User: The target is a DUF5085 domain-containing protein from Bacillus.

Target sequence: MEVRSLQFDCLFVYRRHGLKEKWQEGLYYLEDLELNQEVYKNGPVFFSFKSDQNDPERGEFTYYLPINGPVVVKEDADFEYVDSLHIEKALVLRQADQEANFTAAHEKMRIFASKEGIPLDQTYYCVMLDVYGEIIIDLYIPMLERRDAS

Starting minibinder: NLYEKIKEKFQRILRLYRLQNSDKELKEFIQKFMKELEKEADKLTKEEMREKFRKFLPKFLEKIREMEEKKRQ

The predicted pose of the binder on its target:
Amino acid sequence: MEVRSLQFDCLFVYRRHGLKEKWQEGLYYLEDLELNQEVYKNGPVFFSFKSDQNDPERGEFTYYLPINGPVVVKEDADFEYVDSLHIEKALVLRQADQEANFTAAHEKMRIFASKEGIPLDQTYYCVMLDVYGEIIIDLYIPMLERRDAS
Amino acid sequence: NLYEKIKEKFQRILRLYRLQNSDKELKEFIQKFMKELEKEADKLTKEEMREKFRKFLPKFLEKIREMEEKKRQ
Repeated sequence: MEVRSLQFDCLFVYRRHGLKEKWQEGLYYLEDLELNQEVYKNGPVFFSFKSDQNDPERGEFTYYLPINGPVVVKEDADFEYVDSLHIEKALVLRQADQEANFTAAHEKMRIFASKEGIPLDQTYYCVMLDVYGEIIIDLYIPMLERRDAS
Repeated sequence: NLYEKIKEKFQRILRLYRLQNSDKELKEFIQKFMKELEKEADKLTKEEMREKFRKFLPKFLEKIREMEEKKRQ
């Protein structure tokens, strides 16, 4: 496990609510979006997930497509443009094999952080890297500030 | 260039499901679409090609779901 930042400029953002196990479905939307908006990727595709309070198997997905520059998005579009995403410090675990579900990796990170006294955000990020024809998922969980008053 | 982009997107989707090396039926399903698209390439506008991909994508995803169900049996 290691600590890194996550920083991107110029992103398309697509939000959906759904089942955690169906995380791939929002990624298809981004593939179609890149094609139809005639933009170029400027980084890995990634998503964040935050589970519902009453059902850990469901939650809010936010899918991110880094692009090569600012774009004006129509008001009735089902996606957004944002200028940047910045996470100063995140706990990171590399997942070299996609057969290991990222839920197991996420749990491992939570256990480690608890033992080390590292406060973590509820939202986590899955960054998808294309390495030698394989997809590797790195898991990022934003670190919260350690404060006695908070 | 658009034809090649569409081909790359199918390859990426296959990698997301770890199907890039394992399933002949799914590859043939994609190849059929790409062959039809190639035959019409000089008659289609870029927008018409994007629309064909957009309409095909749900069918492709359903095929993946069917194959995932077969693996569980």

Advisor: Every structure and outcome here reflects a computed prediction of the interface, not a laboratory measurement.

User: What does mutating the binder's arginine 12 to tryptophan do?

Advisor: Predicted affinity is higher, and this mutant becomes the incumbent, the design that later mutations build on. The starting binder has no reliable placement, whereas Trp12, on helix 1, hydrogen-bonds to target Glu31 and rests against it and Ile135. The broad ring plausibly provides an anchor.

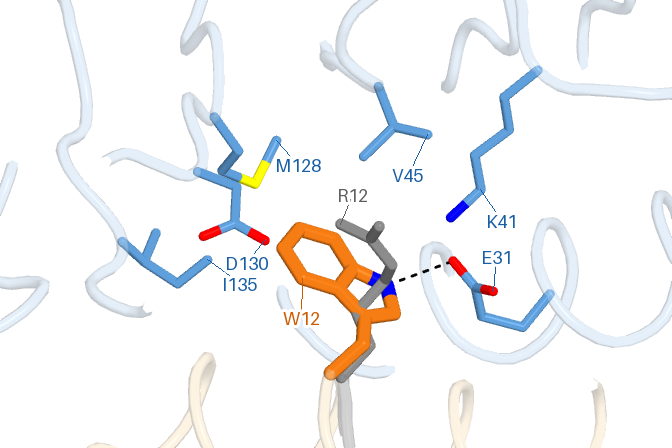
Arginine 12 to tryptophan, with the old side chain gray, the new one orange and target residues, including Glu31 and Ile135, blue. The close-ups each come from a single predicted structure, whose polar contacts are dashed; the discussion ignores those that don't recur across predictions.

User: What about leucine 16 to lysine with leucine 61 to phenylalanine?

Advisor: Computed binding goes down sharply, so both are discarded. In the incumbent, Leu16 touches target Leu27, and Leu61, on helix 3, meets target Glu25 and Tyr28. The mutant cannot be placed reliably; a buried charge or an oversized ring could be responsible.

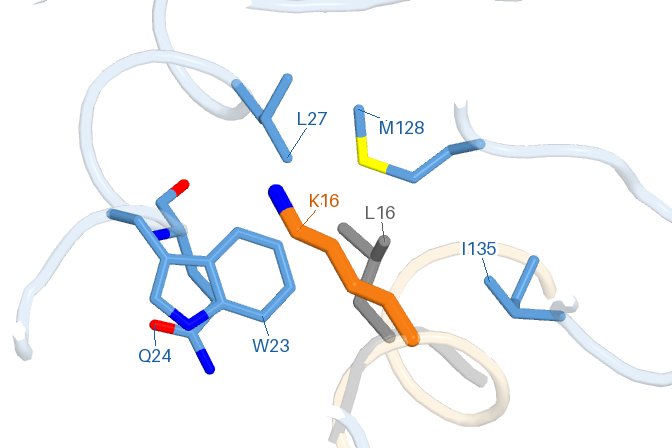
Leucine 16 to lysine, overlaid on the earlier pose near target Trp23, Leu27 and Ile135.

User: And lysine 5 to arginine with arginine 54 to histidine?

Advisor: Predicted affinity is much higher, and both are kept. Arg5 retains lysine's contact with target Leu35, adding a salt bridge to Glu34, packing against Tyr40 and a hydrogen bond to the Val39 backbone. On helix 3, His54 replaces a salt bridge to target Asp32 with a hydrogen bond. Arg5's richer contacts are suggestive, but neither mutation can be credited alone.

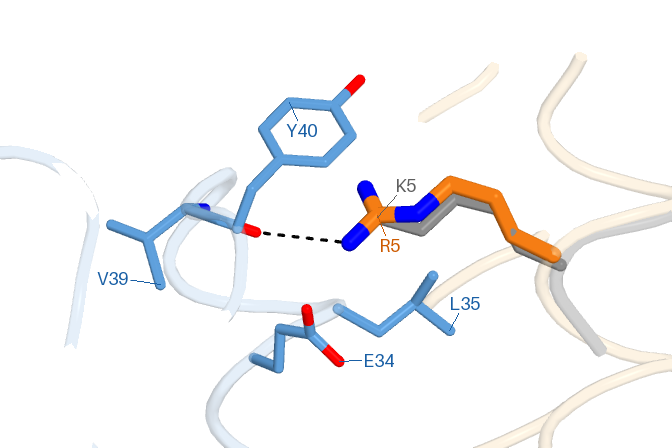
Lysine 5 to arginine beside target Glu34, Leu35, Val39 and Tyr40.

User: How does lysine 9 to serine fare?

Advisor: Computed binding goes down. Lys9, on helix 1, forms salt bridges with target Glu31 and Glu34 and lies against Leu35. Serine reaches only Glu31, with a hydrogen bond, so length and positive charge both seem useful. Lysine stays.

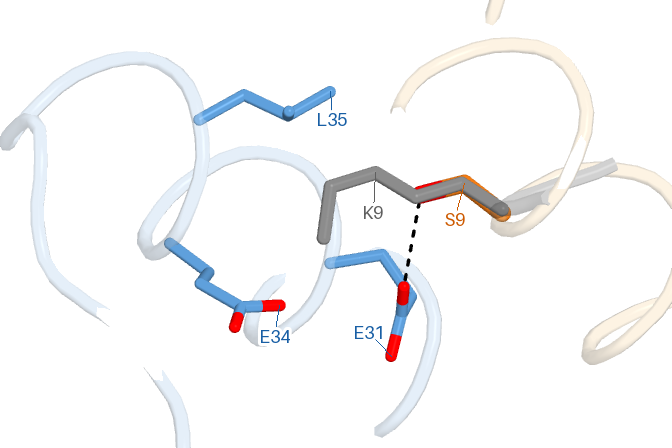
Lysine 9 to serine beside target Glu31, Glu34 and Leu35.

User: And lysine 9 to glutamate?

Advisor: Predicted affinity is far lower, and the incumbent stands. No dependable pose emerges, probably because a negative charge now faces target Glu31 and Glu34, lysine's former partners.

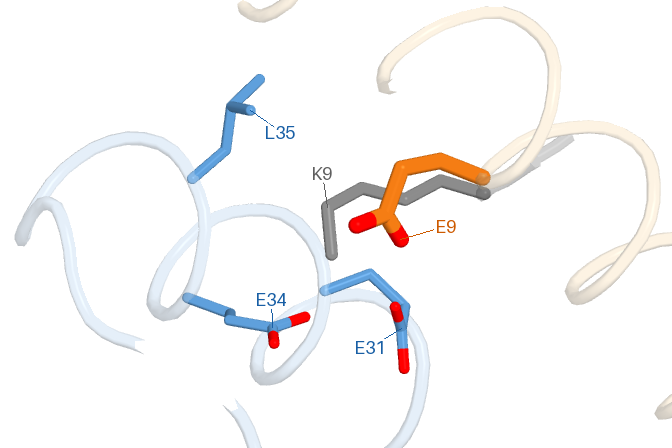
Lysine 9 to glutamate, overlaid on the earlier pose near target Glu31, Glu34 and Leu35.

User: What happens with leucine 61 to valine?

Advisor: Computed binding goes up, making this the incumbent. Valine keeps leucine's contact with target Tyr28 and drops the one with Glu25. A compact side chain may fit more easily, though the contacts don't explain the gain.

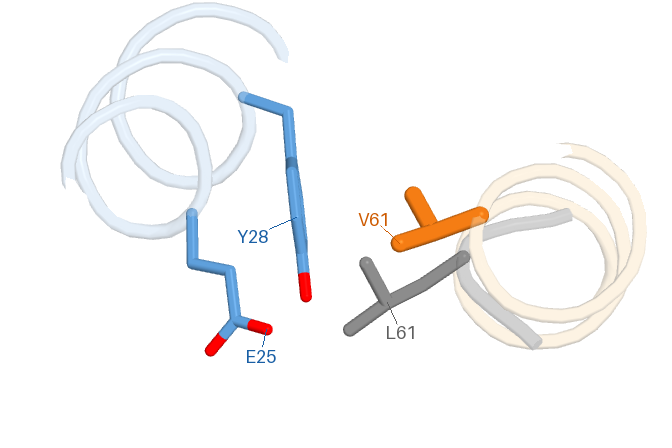
Leucine 61 to valine beside target Glu25 and Tyr28.

User: What about arginine 15 to glycine with tyrosine 17 to glutamate?

Advisor: This mutant has lower predicted affinity and is set aside. Glycine loses Arg15's salt bridge to target Asp130 and its packing against Gly133, only grazing Ile135; it may also loosen helix 1. Glu17 trades contact with target Gln24 for a hydrogen bond to Tyr28. Either mutation could be costly.

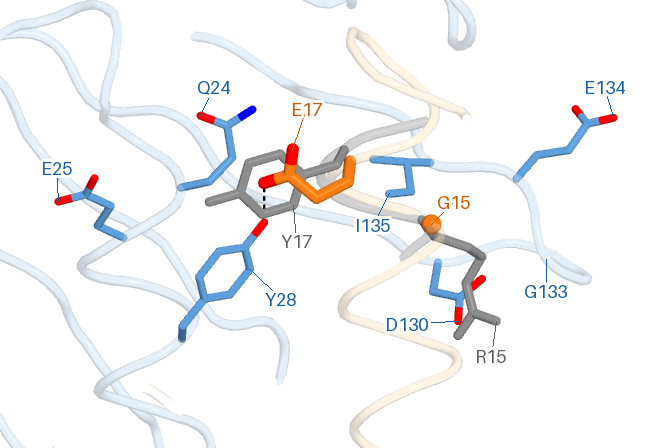
Arginine 15 to glycine and tyrosine 17 to glutamate, with target Gln24, Tyr28, Asp130 and Ile135.

User: And arginine 18 to phenylalanine with glutamate 68 to isoleucine?

Advisor: Predicted affinity is higher, so both join the incumbent. Arg18's hydrogen bond to the target's Asp97 backbone gives way to a ring lying against Gln98, Glu99, Ala100 and Ile135. Binder position 68 makes no lasting contact either way. The new packing may help, but its effect isn't isolated.

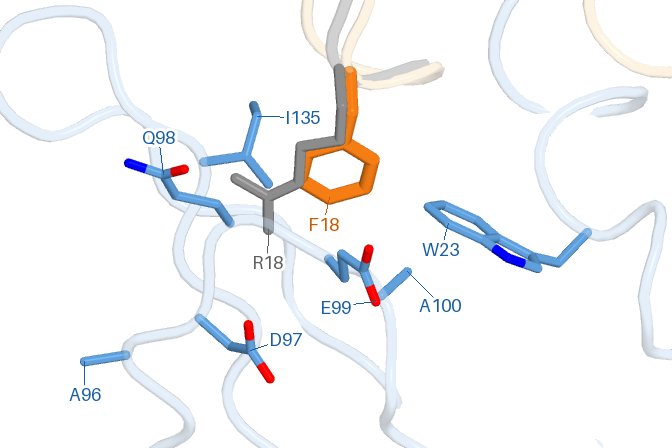
Arginine 18 to phenylalanine beside target Asp97, Gln98, Glu99, Ala100 and Ile135.

User: How about leucine 26 to glycine with arginine 50 to lysine?

Advisor: Computed binding goes down steeply, and neither is kept. Lys50 preserves the salt bridge to target Glu38 and contacts with Leu35 and Asn36, but no longer packs against Glu38. Binder Phe18 also leaves target Ala100 and Ile135. Position 26, on helix 2, is outside the interface, though glycine there might destabilize the fold.

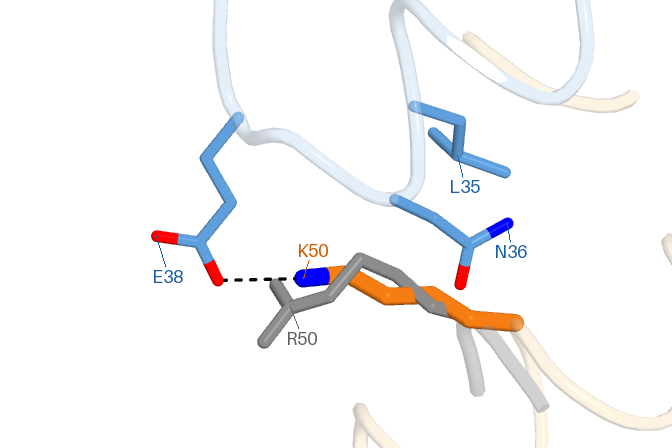
Arginine 50 to lysine beside target Leu35, Asn36 and Glu38.

User: What of tyrosine 17 to phenylalanine, leucine 57 to valine and isoleucine 64 to valine together?

Advisor: Predicted affinity is much lower, leaving the incumbent in place. Phe17 only brushes target Gln24 and Tyr28, Val57 still meets target Tyr28 and Asp32, and Val64 gains a faint touch on that tyrosine. Binder Phe18 again loses target Ala100 and Ile135. These shifts don't clearly explain so large a drop.

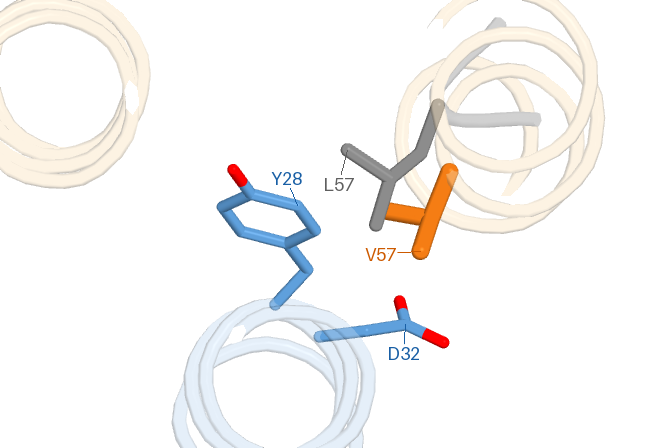
Leucine 57 to valine beside target Tyr28 and Asp32.

User: And tyrosine 17 to phenylalanine alone?

Advisor: Computed binding is about unchanged, so tyrosine stays. Phenylalanine keeps the contact with target Gln24 and adds Tyr28, suggesting the binder's hydroxyl is dispensable.

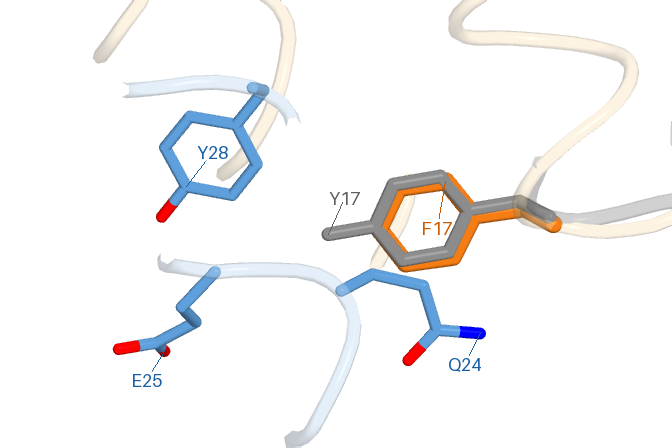
Tyrosine 17 to phenylalanine beside target Gln24, Glu25 and Tyr28.

User: What about tyrosine 17 to leucine?

Advisor: Predicted affinity is lower, and the mutation is dropped. Leucine loses target Gln24 and scarcely reaches Tyr28. Since phenylalanine is tolerated, an aromatic ring seems to suit this position.

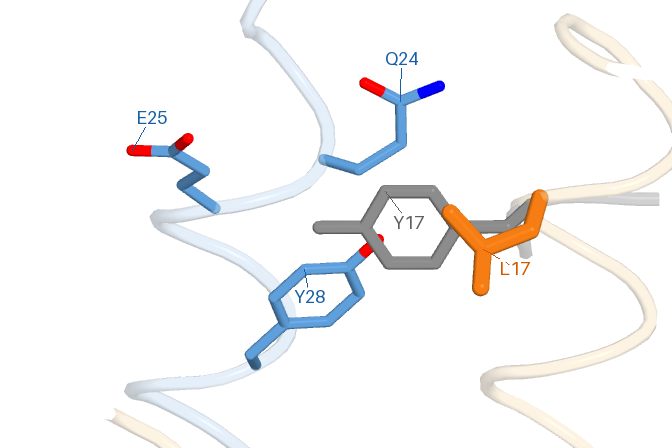
Tyrosine 17 to leucine beside target Gln24, Glu25 and Tyr28.

User: How does histidine 54 to isoleucine do?

Advisor: Computed binding goes down a long way, so histidine remains. Isoleucine touches target Asp32 but cannot hydrogen-bond to it, probably leaving that charge poorly satisfied. Binder Phe53 and Leu57 also lose contact with the aspartate.

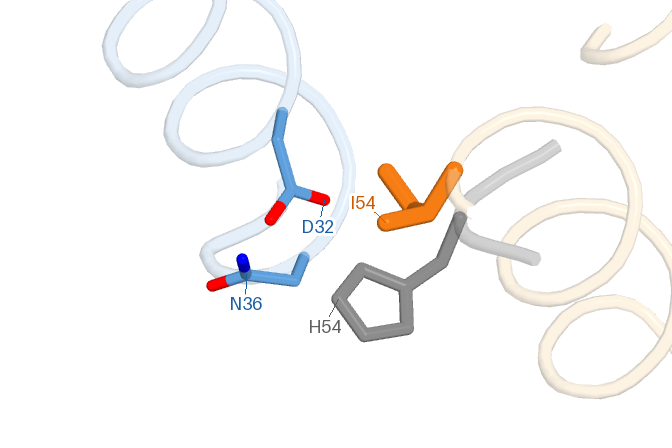
Histidine 54 to isoleucine beside target Asp32 and Asn36.

User: And arginine 15 to tyrosine?

Advisor: Predicted affinity is lower, and arginine stays. Tyrosine still lies against target Gly133 and Ile135 but forfeits the salt bridge to Asp130, which suggests the charge matters beyond the packing.

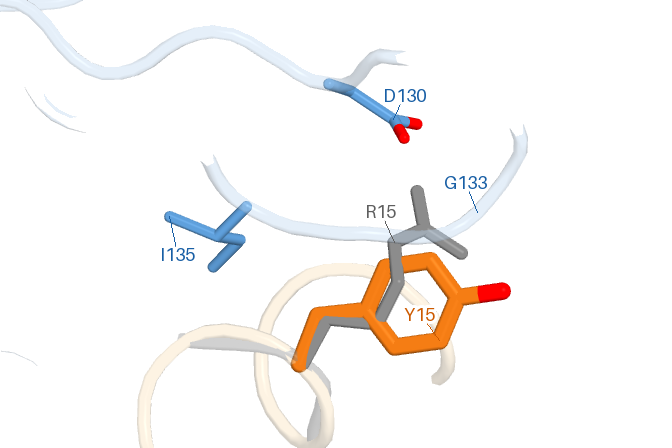
Arginine 15 to tyrosine beside target Asp130, Gly133 and Ile135.

User: What does arginine 72 to lysine do?

Advisor: Computed binding holds roughly level, and the incumbent is retained. Arg72, at the end of helix 3, forms a salt bridge with target Glu21, which lysine hardly reaches. That peripheral pairing apparently contributes little.

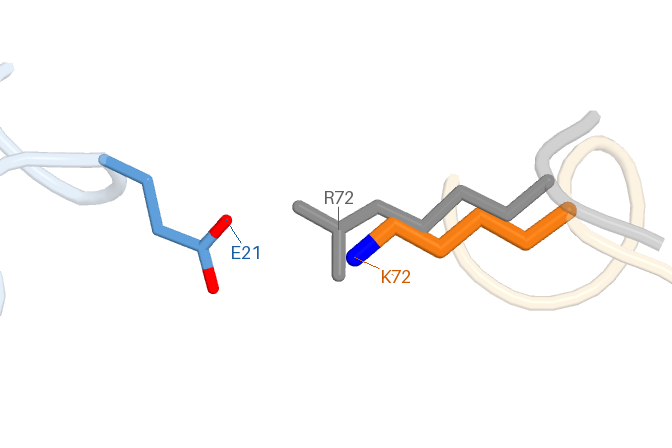
Arginine 72 to lysine beside target Glu21.

User: What about glutamine 11 to lysine, isoleucine 13 to methionine and lysine 70 to arginine?

Advisor: Computed binding goes up, and all three carry forward. Met13 meets target Tyr28 and Glu31, as isoleucine does, while binder positions 11 and 70 make no persistent contact. Binder Arg15 gains a hydrogen bond to the target's Gly133 backbone and Leu16 gains target Tyr28 and Ile135, while binder Tyr17 and Phe18 lose contacts. Helix 1 may settle differently, but no single mutation can be credited.

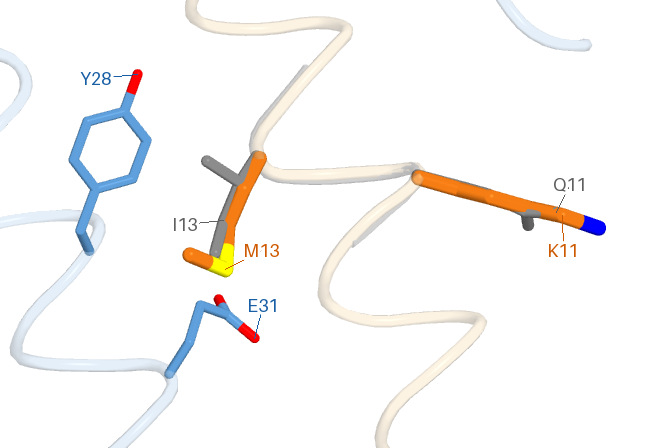
Isoleucine 13 to methionine and glutamine 11 to lysine, with target Tyr28 and Glu31.

User: And leucine 57 to valine alone?

Advisor: Predicted affinity is about the same, so leucine stays. Valine keeps target Asp32 but loses Tyr28, which binder Val61 picks up, perhaps in compensation. Two mutations from the earlier triple mutant are thus tolerated singly. That points toward isoleucine 64 to valine or the combination, although the incumbent has since changed.

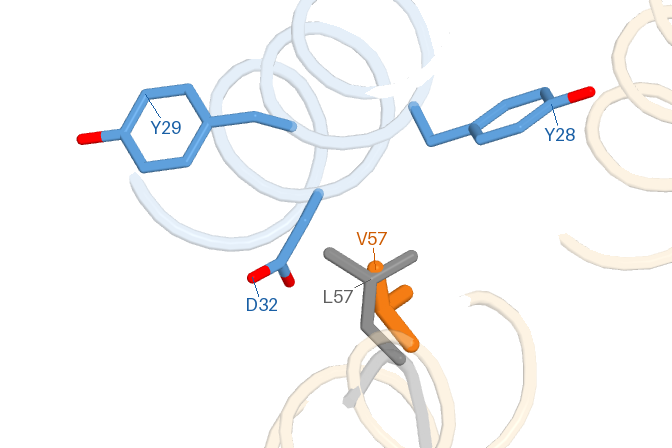
Leucine 57 to valine beside target Tyr28, Tyr29 and Asp32.

User: Which design is best overall?

Advisor: The incumbent, which has a confidently modelled interface and far higher predicted affinity than the start. It carries Arg5, Lys11, Trp12, Met13, Phe18, His54, Val61, Ile68 and Arg70.

Its sequence: NLYERIKEKFKWMLRLYFLQNSDKELKEFIQKFMKELEKEADKLTKEEMREKFHKFLPKFVEKIREMIERKRQ

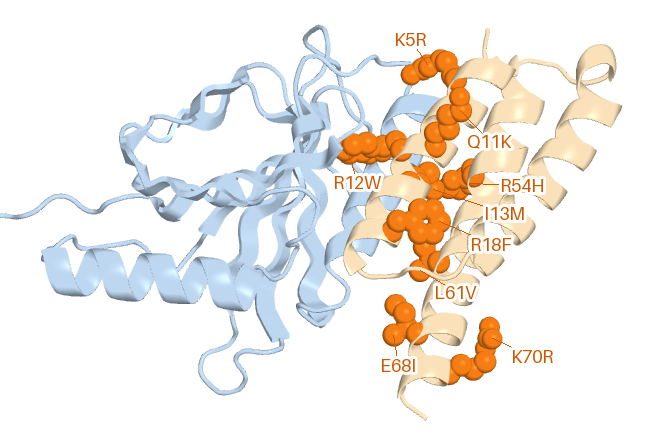
The final complex, with the target pale blue, the binder pale orange and side chains that differ from the start as orange spheres.

User: What does this target want from a binder?

Advisor: The predictions favor helices 1 and 3 pairing with the target's acidic residues while covering the nonpolar surface nearby. Long, positive side chains suit binder positions 5 and 9, near target Glu34 and Glu31, and position 15, opposite target Asp130. Tryptophan suits position 12, hydrogen-bonding to target Glu31 and covering Met128 and Ile135. Position 54 favors a hydrogen-bonding partner for target Asp32.

Around these, the modelled interface uses nonpolar binder residues 13, 16, 57, 60 and 64 to surround target Tyr28, and favors an aromatic ring at 17 and valine over leucine at 61.

The predictions argue against a short or acidic residue at 9, losing the charge at 15, and a purely nonpolar residue at 54. Lysine at 16 and glycine within the helices also look risky, though that evidence comes only from combined mutations.